The target is a glutaredoxin domain-containing protein from Candidatus Methanollivieraceae.

Target sequence: MHKNRRFLAYGNQRFPTIKIFTLPVCPKCHLLMDKMEELGIKFEELTMTDPEPQTELLMNDIYTNVTPVLFLNGRYYTHRDLFDGEYVRENIIKLLEGREVK

Starting minibinder sequence: MSRRIIEEIEAEVRRVAEALRGRSERERRRAARRILRRILERNPDLSPEEARAIKRYLFRRLAEELA

All structures and effects described here are computed predictions that have not been verified by experiment.

## Variant 1: Arg33Val + Glu41Arg

The Arg33Val + Glu41Arg variant's predicted affinity for the target is maintained. In the starting binder, Arg33 lies against target Met59 and hydrogen-bonds to its backbone, while Glu41 touches target Thr55 near the like-charged Glu52. Losing a hydrogen bond might offset relieving a repulsion, but the variant's placement is too uncertain to tell. The starting design remains the current lead.

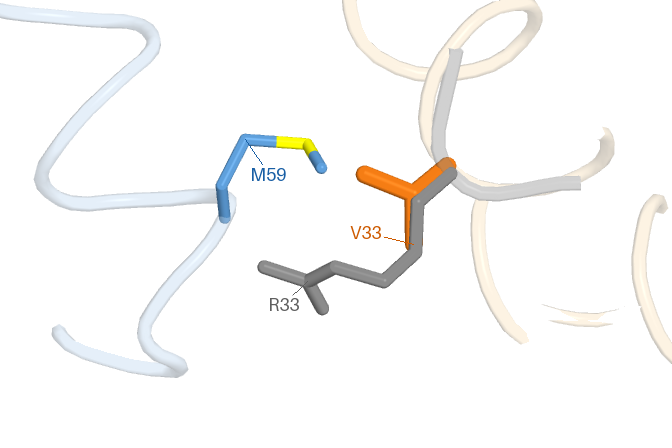
Arg33Val near target Met59, overlaid on the earlier pose, with the old side chain gray, the new one orange and target residues blue. These views use one predicted model apiece and draw its polar contacts as dashes; the description keeps to bonds found in a majority of the models.

## Variant 2: Arg37His

Predicted binding improves greatly after Arg37His. On the binder's second helix, Arg37 rests on target Met59, whereas His37 meets Pro51, Glu52 and Thr55 in a shifted pose. Binder Arg29 takes over the hydrogen bond to the Met59 backbone from Arg33, which now forms a salt bridge with target Glu52. Binder Glu41 leaves target Thr55, and binder Pro48 leaves Tyr63. The compact ring probably permits a better seating of the whole helix. This variant becomes the current lead.

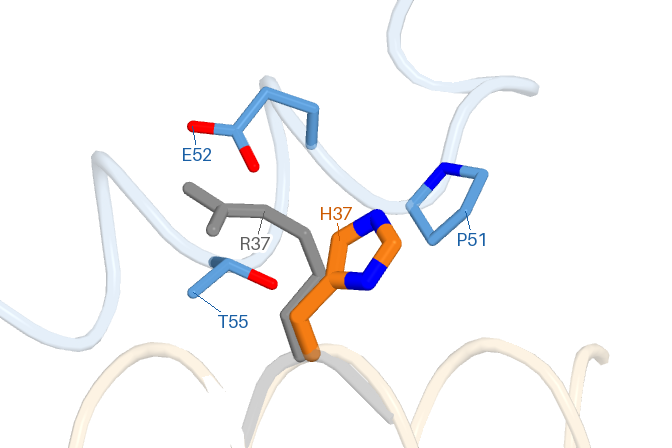
Arg37His with target Pro51, Glu52 and Thr55, the old binder overlaid on the new pose.

## Variant 3: Leu36Tyr + Phe59Trp

The complex bearing Leu36Tyr + Phe59Trp is likely far looser than with the current lead. Binder Leu36 nestles against target Thr55, Leu58 and Met59, and binder Phe59, on the third helix, also touches that methionine. Both replacements are larger and may crowd this patch, but no reliable pose emerges and their effects cannot be separated here.

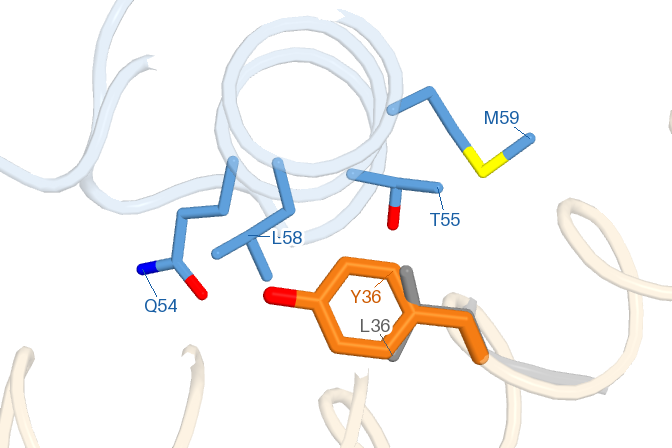
Leu36Tyr overlaid on the earlier pose, with target Gln54, Thr55, Leu58 and Met59.

## Variant 4: Glu41Ile

The Glu41Ile variant's predicted affinity decreases. Binder residue 41 touches target Pro51 both before and after, so the contacts do not explain the loss. Added hydrophobicity alone appears insufficient here.

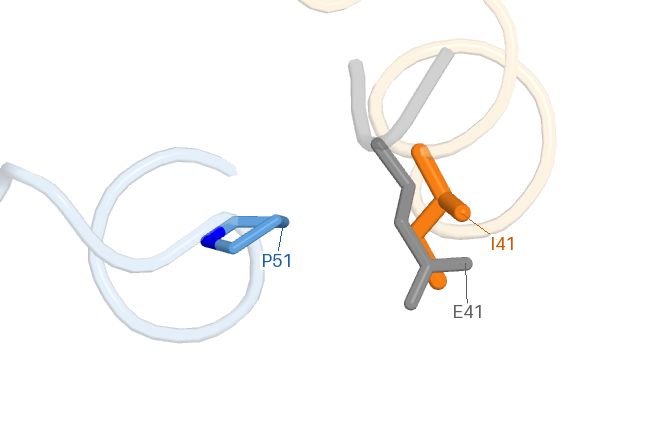
Glu41Ile beside target Pro51.

## Variant 5: Arg29Ile + Pro48Tyr

Modelled binding deteriorates sharply after Arg29Ile + Pro48Tyr. Isoleucine cannot reproduce the hydrogen bond from binder Arg29 to the target Met59 backbone. Tyrosine adds a large ring where binder Pro48, early in the third helix, meets target loop residues Thr64 and Asn65. Either could be responsible, and the variant cannot be placed with confidence.

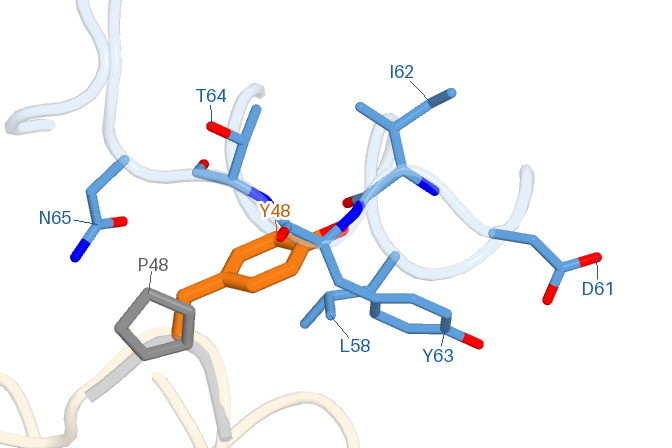
Pro48Tyr overlaid on the earlier pose, with target Leu58 and Asp61 through Asn65.

## Variant 6: Arg29Glu

The complex bearing Arg29Glu is likely no different in stability from that of the current lead. Binder Glu29 still lies against target Met59 but loses the backbone hydrogen bond. Neither that bond nor the positive charge seems essential, which casts some suspicion on Pro48Tyr in the previous variant. The lead keeps Arg29.

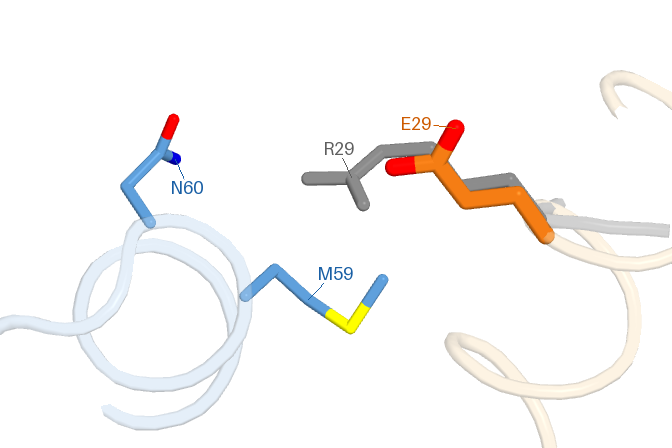
Arg29Glu with target Met59 and Asn60.

## Variant 7: Leu40Asp + Pro48Val

The Leu40Asp + Pro48Val variant's predicted affinity falls steeply. Binder Leu40 covers target Gln54, Thr55 and Leu58, and partly burying a charged aspartate there would be costly. That is a plausible cause, but valine also replaces the proline facing target Thr64 and Asn65, and the pose is unresolved.

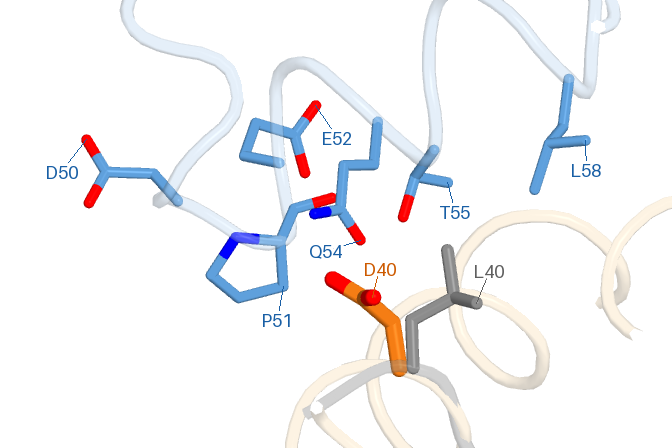
Leu40Asp overlaid on the earlier pose, with target Asp50, Pro51, Glu52, Gln54, Thr55 and Leu58.

## Variant 8: Arg33His + Leu40Pro

Binding is expected to deteriorate greatly after Arg33His + Leu40Pro. Binder Arg33 pairs with target Glu52 and lies along Glu56 and Met59, a role that suits the shorter, mostly neutral histidine poorly. Proline removes the leucine facing target Gln54, Thr55 and Leu58, and may distort the binder's helix. No dependable pose is available to distinguish these explanations.

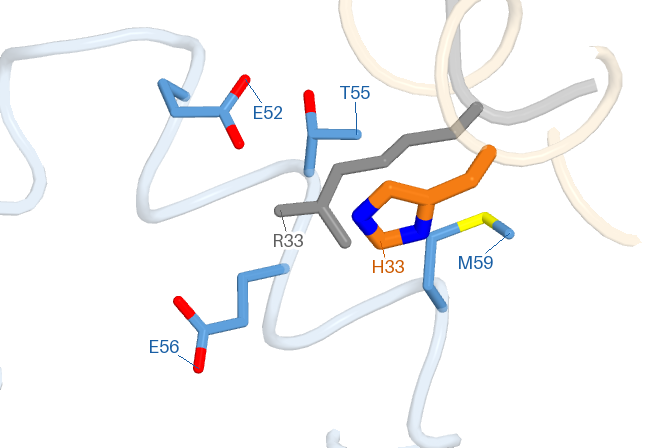
Arg33His overlaid on the earlier pose, with target Glu52, Thr55, Glu56 and Met59.

## Variant 9: Glu41Ala + Arg52Lys

The complex bearing Glu41Ala + Arg52Lys is likely tighter than with the current lead. Binder Ala41 keeps the contact with target Pro51, and binder Lys52, on the third helix, keeps that with Tyr63, so the contacts do not reveal the cause. Alanine removes a negative charge near an acidic surface, but so does the unfavorable isoleucine. If position 41 contributes, small size or helix preference may matter. Both mutations enter the current lead.

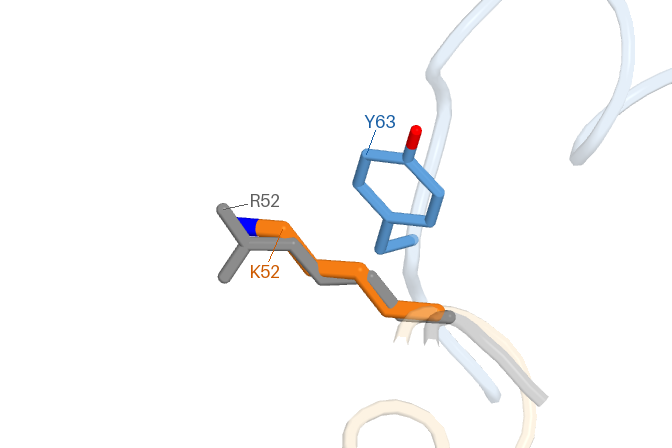
Arg52Lys beside target Tyr63.

## Variant 10: Lys52Phe

The Lys52Phe variant's computed affinity decreases markedly. Binder Lys52 lies against target Tyr63, and although phenylalanine could in principle stack there, the model finds no convincing arrangement. Since arginine and lysine are both accommodated, the site probably prefers a flexible, positively charged chain to a rigid ring.

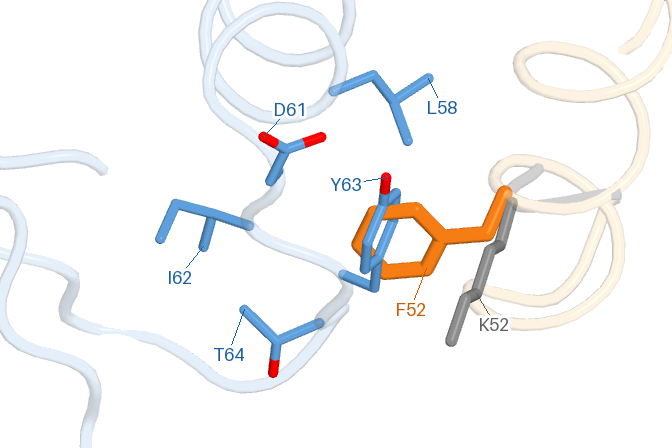
Lys52Phe overlaid on the earlier pose, with target Leu58 and Asp61 through Thr64.

## Variant 11: Pro48Leu + Phe59Met

Predicted binding improves after Pro48Leu + Phe59Met. Binder Leu48 retains the proline's contacts with target Thr64 and Asn65 and also reaches Tyr63. The binder's new Met59, like the phenylalanine before it, touches the target's Met59. Elsewhere, binder Arg33 gains a salt bridge with target Glu56, while binder Leu40 and Lys55 stop packing against Leu58 and Tyr63, respectively. Fuller coverage of the loop or a more adaptable side chain at 59 could explain the gain. The pair is carried forward in the current lead.

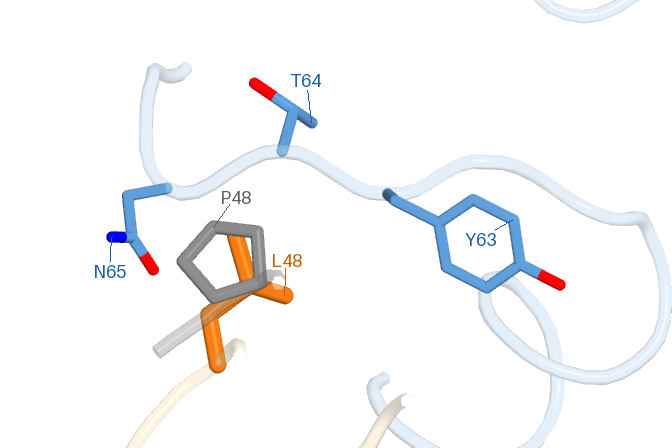
Pro48Leu with target Tyr63, Thr64 and Asn65.

## Variant 12: Arg33Thr + Leu36Trp

The complex bearing Arg33Thr + Leu36Trp is likely much looser than with the current lead. Threonine cannot form the salt bridges that binder Arg33 makes with target Glu52 and Glu56. Tryptophan may also overfill the space between binder position 36 and target Thr55, Leu58 and Met59. The pose is uncertain, and neither mutation can be singled out.

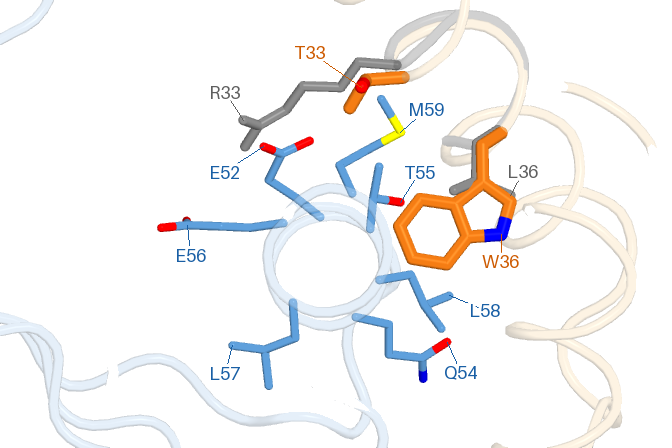
Arg33Thr + Leu36Trp overlaid on the earlier pose, with target Glu52 and Gln54 through Met59.

## Variant 13: Leu40Arg

The Leu40Arg variant's predicted affinity drops substantially. Binder Leu40 rests on target Gln54 and Thr55. Arginine gives up Thr55, touches Gln54 and Leu58, and hydrogen-bonds to Gln54 and the Pro51 backbone. These new bonds apparently cannot repay the cost of bringing a long, charged group into a site suited to leucine.

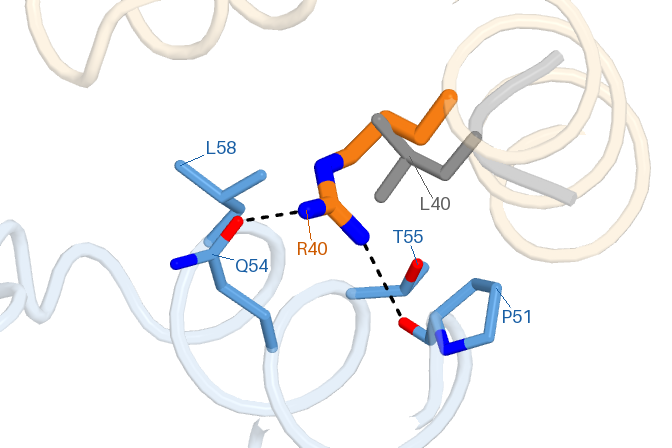
Leu40Arg with target Pro51, Gln54, Thr55 and Leu58.

## Variant 14: Leu36Tyr

Modelled binding deteriorates greatly after Leu36Tyr. Binder Leu36 fits against target Thr55, Leu58 and Met59, whereas the tyrosine variant has no well-defined pose. This mutation is thus damaging on its own, and both earlier variants with a ring at 36 are consistent with a site too confined for aromatics.

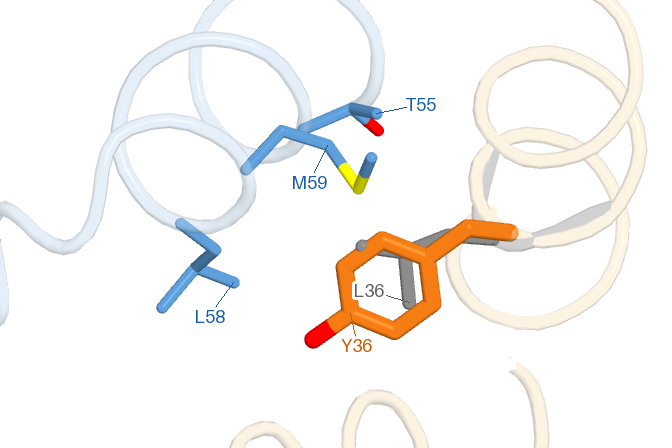
Leu36Tyr with target Thr55, Leu58 and Met59.

## Variant 15: Arg30Lys

The complex bearing Arg30Lys is likely about as tight as with the current lead. Neither side chain at this second-helix position of the binder contacts the target consistently, and the charge is conserved. The lead keeps Arg30.

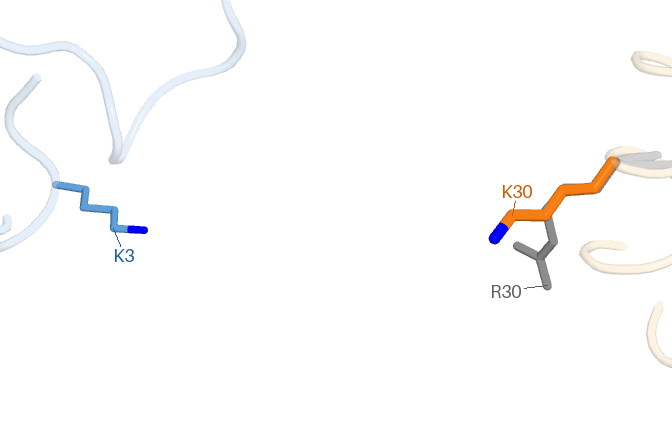
Arg30Lys, shown with target Lys3.

## Variant 16: Ala51Val

The Ala51Val variant's predicted affinity decreases sharply. Binder Ala51, on the third helix, only grazes target Leu58. Valine makes fuller contact, but binder Leu40 loses its hold on target Gln54 and Thr55. The branched side chain probably acts as a wedge, gaining locally at the expense of the neighboring helix.

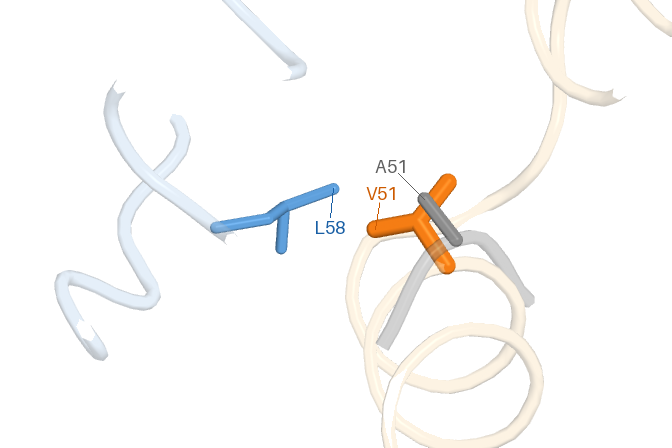
Ala51Val beside target Leu58.

## Variant 17: Ala51Leu + Lys55Tyr

Binding is predicted to deteriorate severely after Ala51Leu + Lys55Tyr. Leucine adds bulk at binder position 51, where even valine is poorly tolerated. Binder Lys55 lies against target Leu58, hydrogen-bonds to its backbone and to Tyr63, and forms a salt bridge with Asp61, a network tyrosine is unlikely to reproduce. Both changes may contribute, but no trustworthy pose emerges.

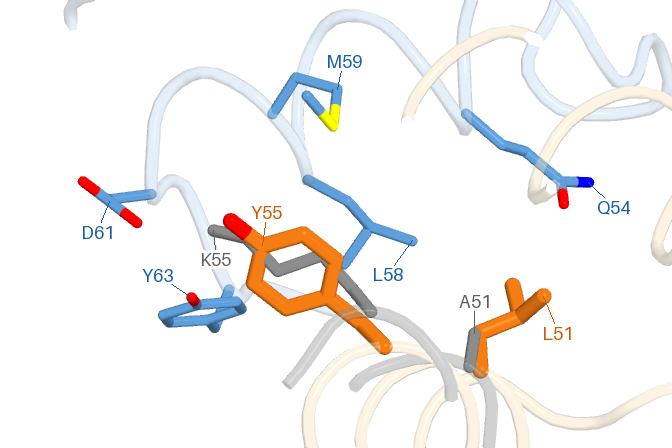
Ala51Leu + Lys55Tyr overlaid on the earlier pose, with target Gln54, Leu58, Met59, Asp61 and Tyr63.

## What the predictions favor

The best design is variant 11, carrying Arg37His + Glu41Ala + Pro48Leu + Arg52Lys + Phe59Met. It is predicted to bind far better than the starting design, through a confidently modelled interface.

Final sequence: MSRRIIEEIEAEVRRVAEALRGRSERERRRAARRILHRILARNPDLSLEEAKAIKRYLMRRLAEELA

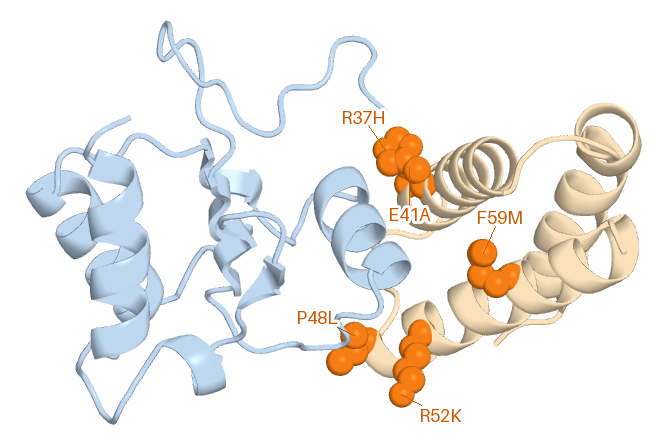
The final complex, with the target pale blue, the binder pale orange and side chains that differ from the start as orange spheres.

Against the target helix from Pro51 to Asn60, the predictions favor closely fitting binder side chains: leucine at 36 and 40, histidine at 37, and a small alanine at 51. Histidine 37 gives the largest predicted gain. Toward the target loop at Tyr63 to Asn65, they favor leucine at binder position 48 and a flexible basic residue at 52. Binder Leu48 and Met59 are supported only as a pair, as are Ala41 and Lys52.

Positive charges complement the target's acidic residues in the model, with binder Arg33 facing Glu52 and Glu56, and binder Lys55 facing Asp61, although neither is tested alone. Binder positions 29 and 30 tolerate the single substitutions tried.

The predictions disfavor aromatic rings at binder positions 36 and 52, charge or proline at 40, isoleucine at 41, and extra bulk at 51. An added contact or hydrogen bond appears to be of little use when it disturbs the fit around target Thr55, Leu58 and Met59.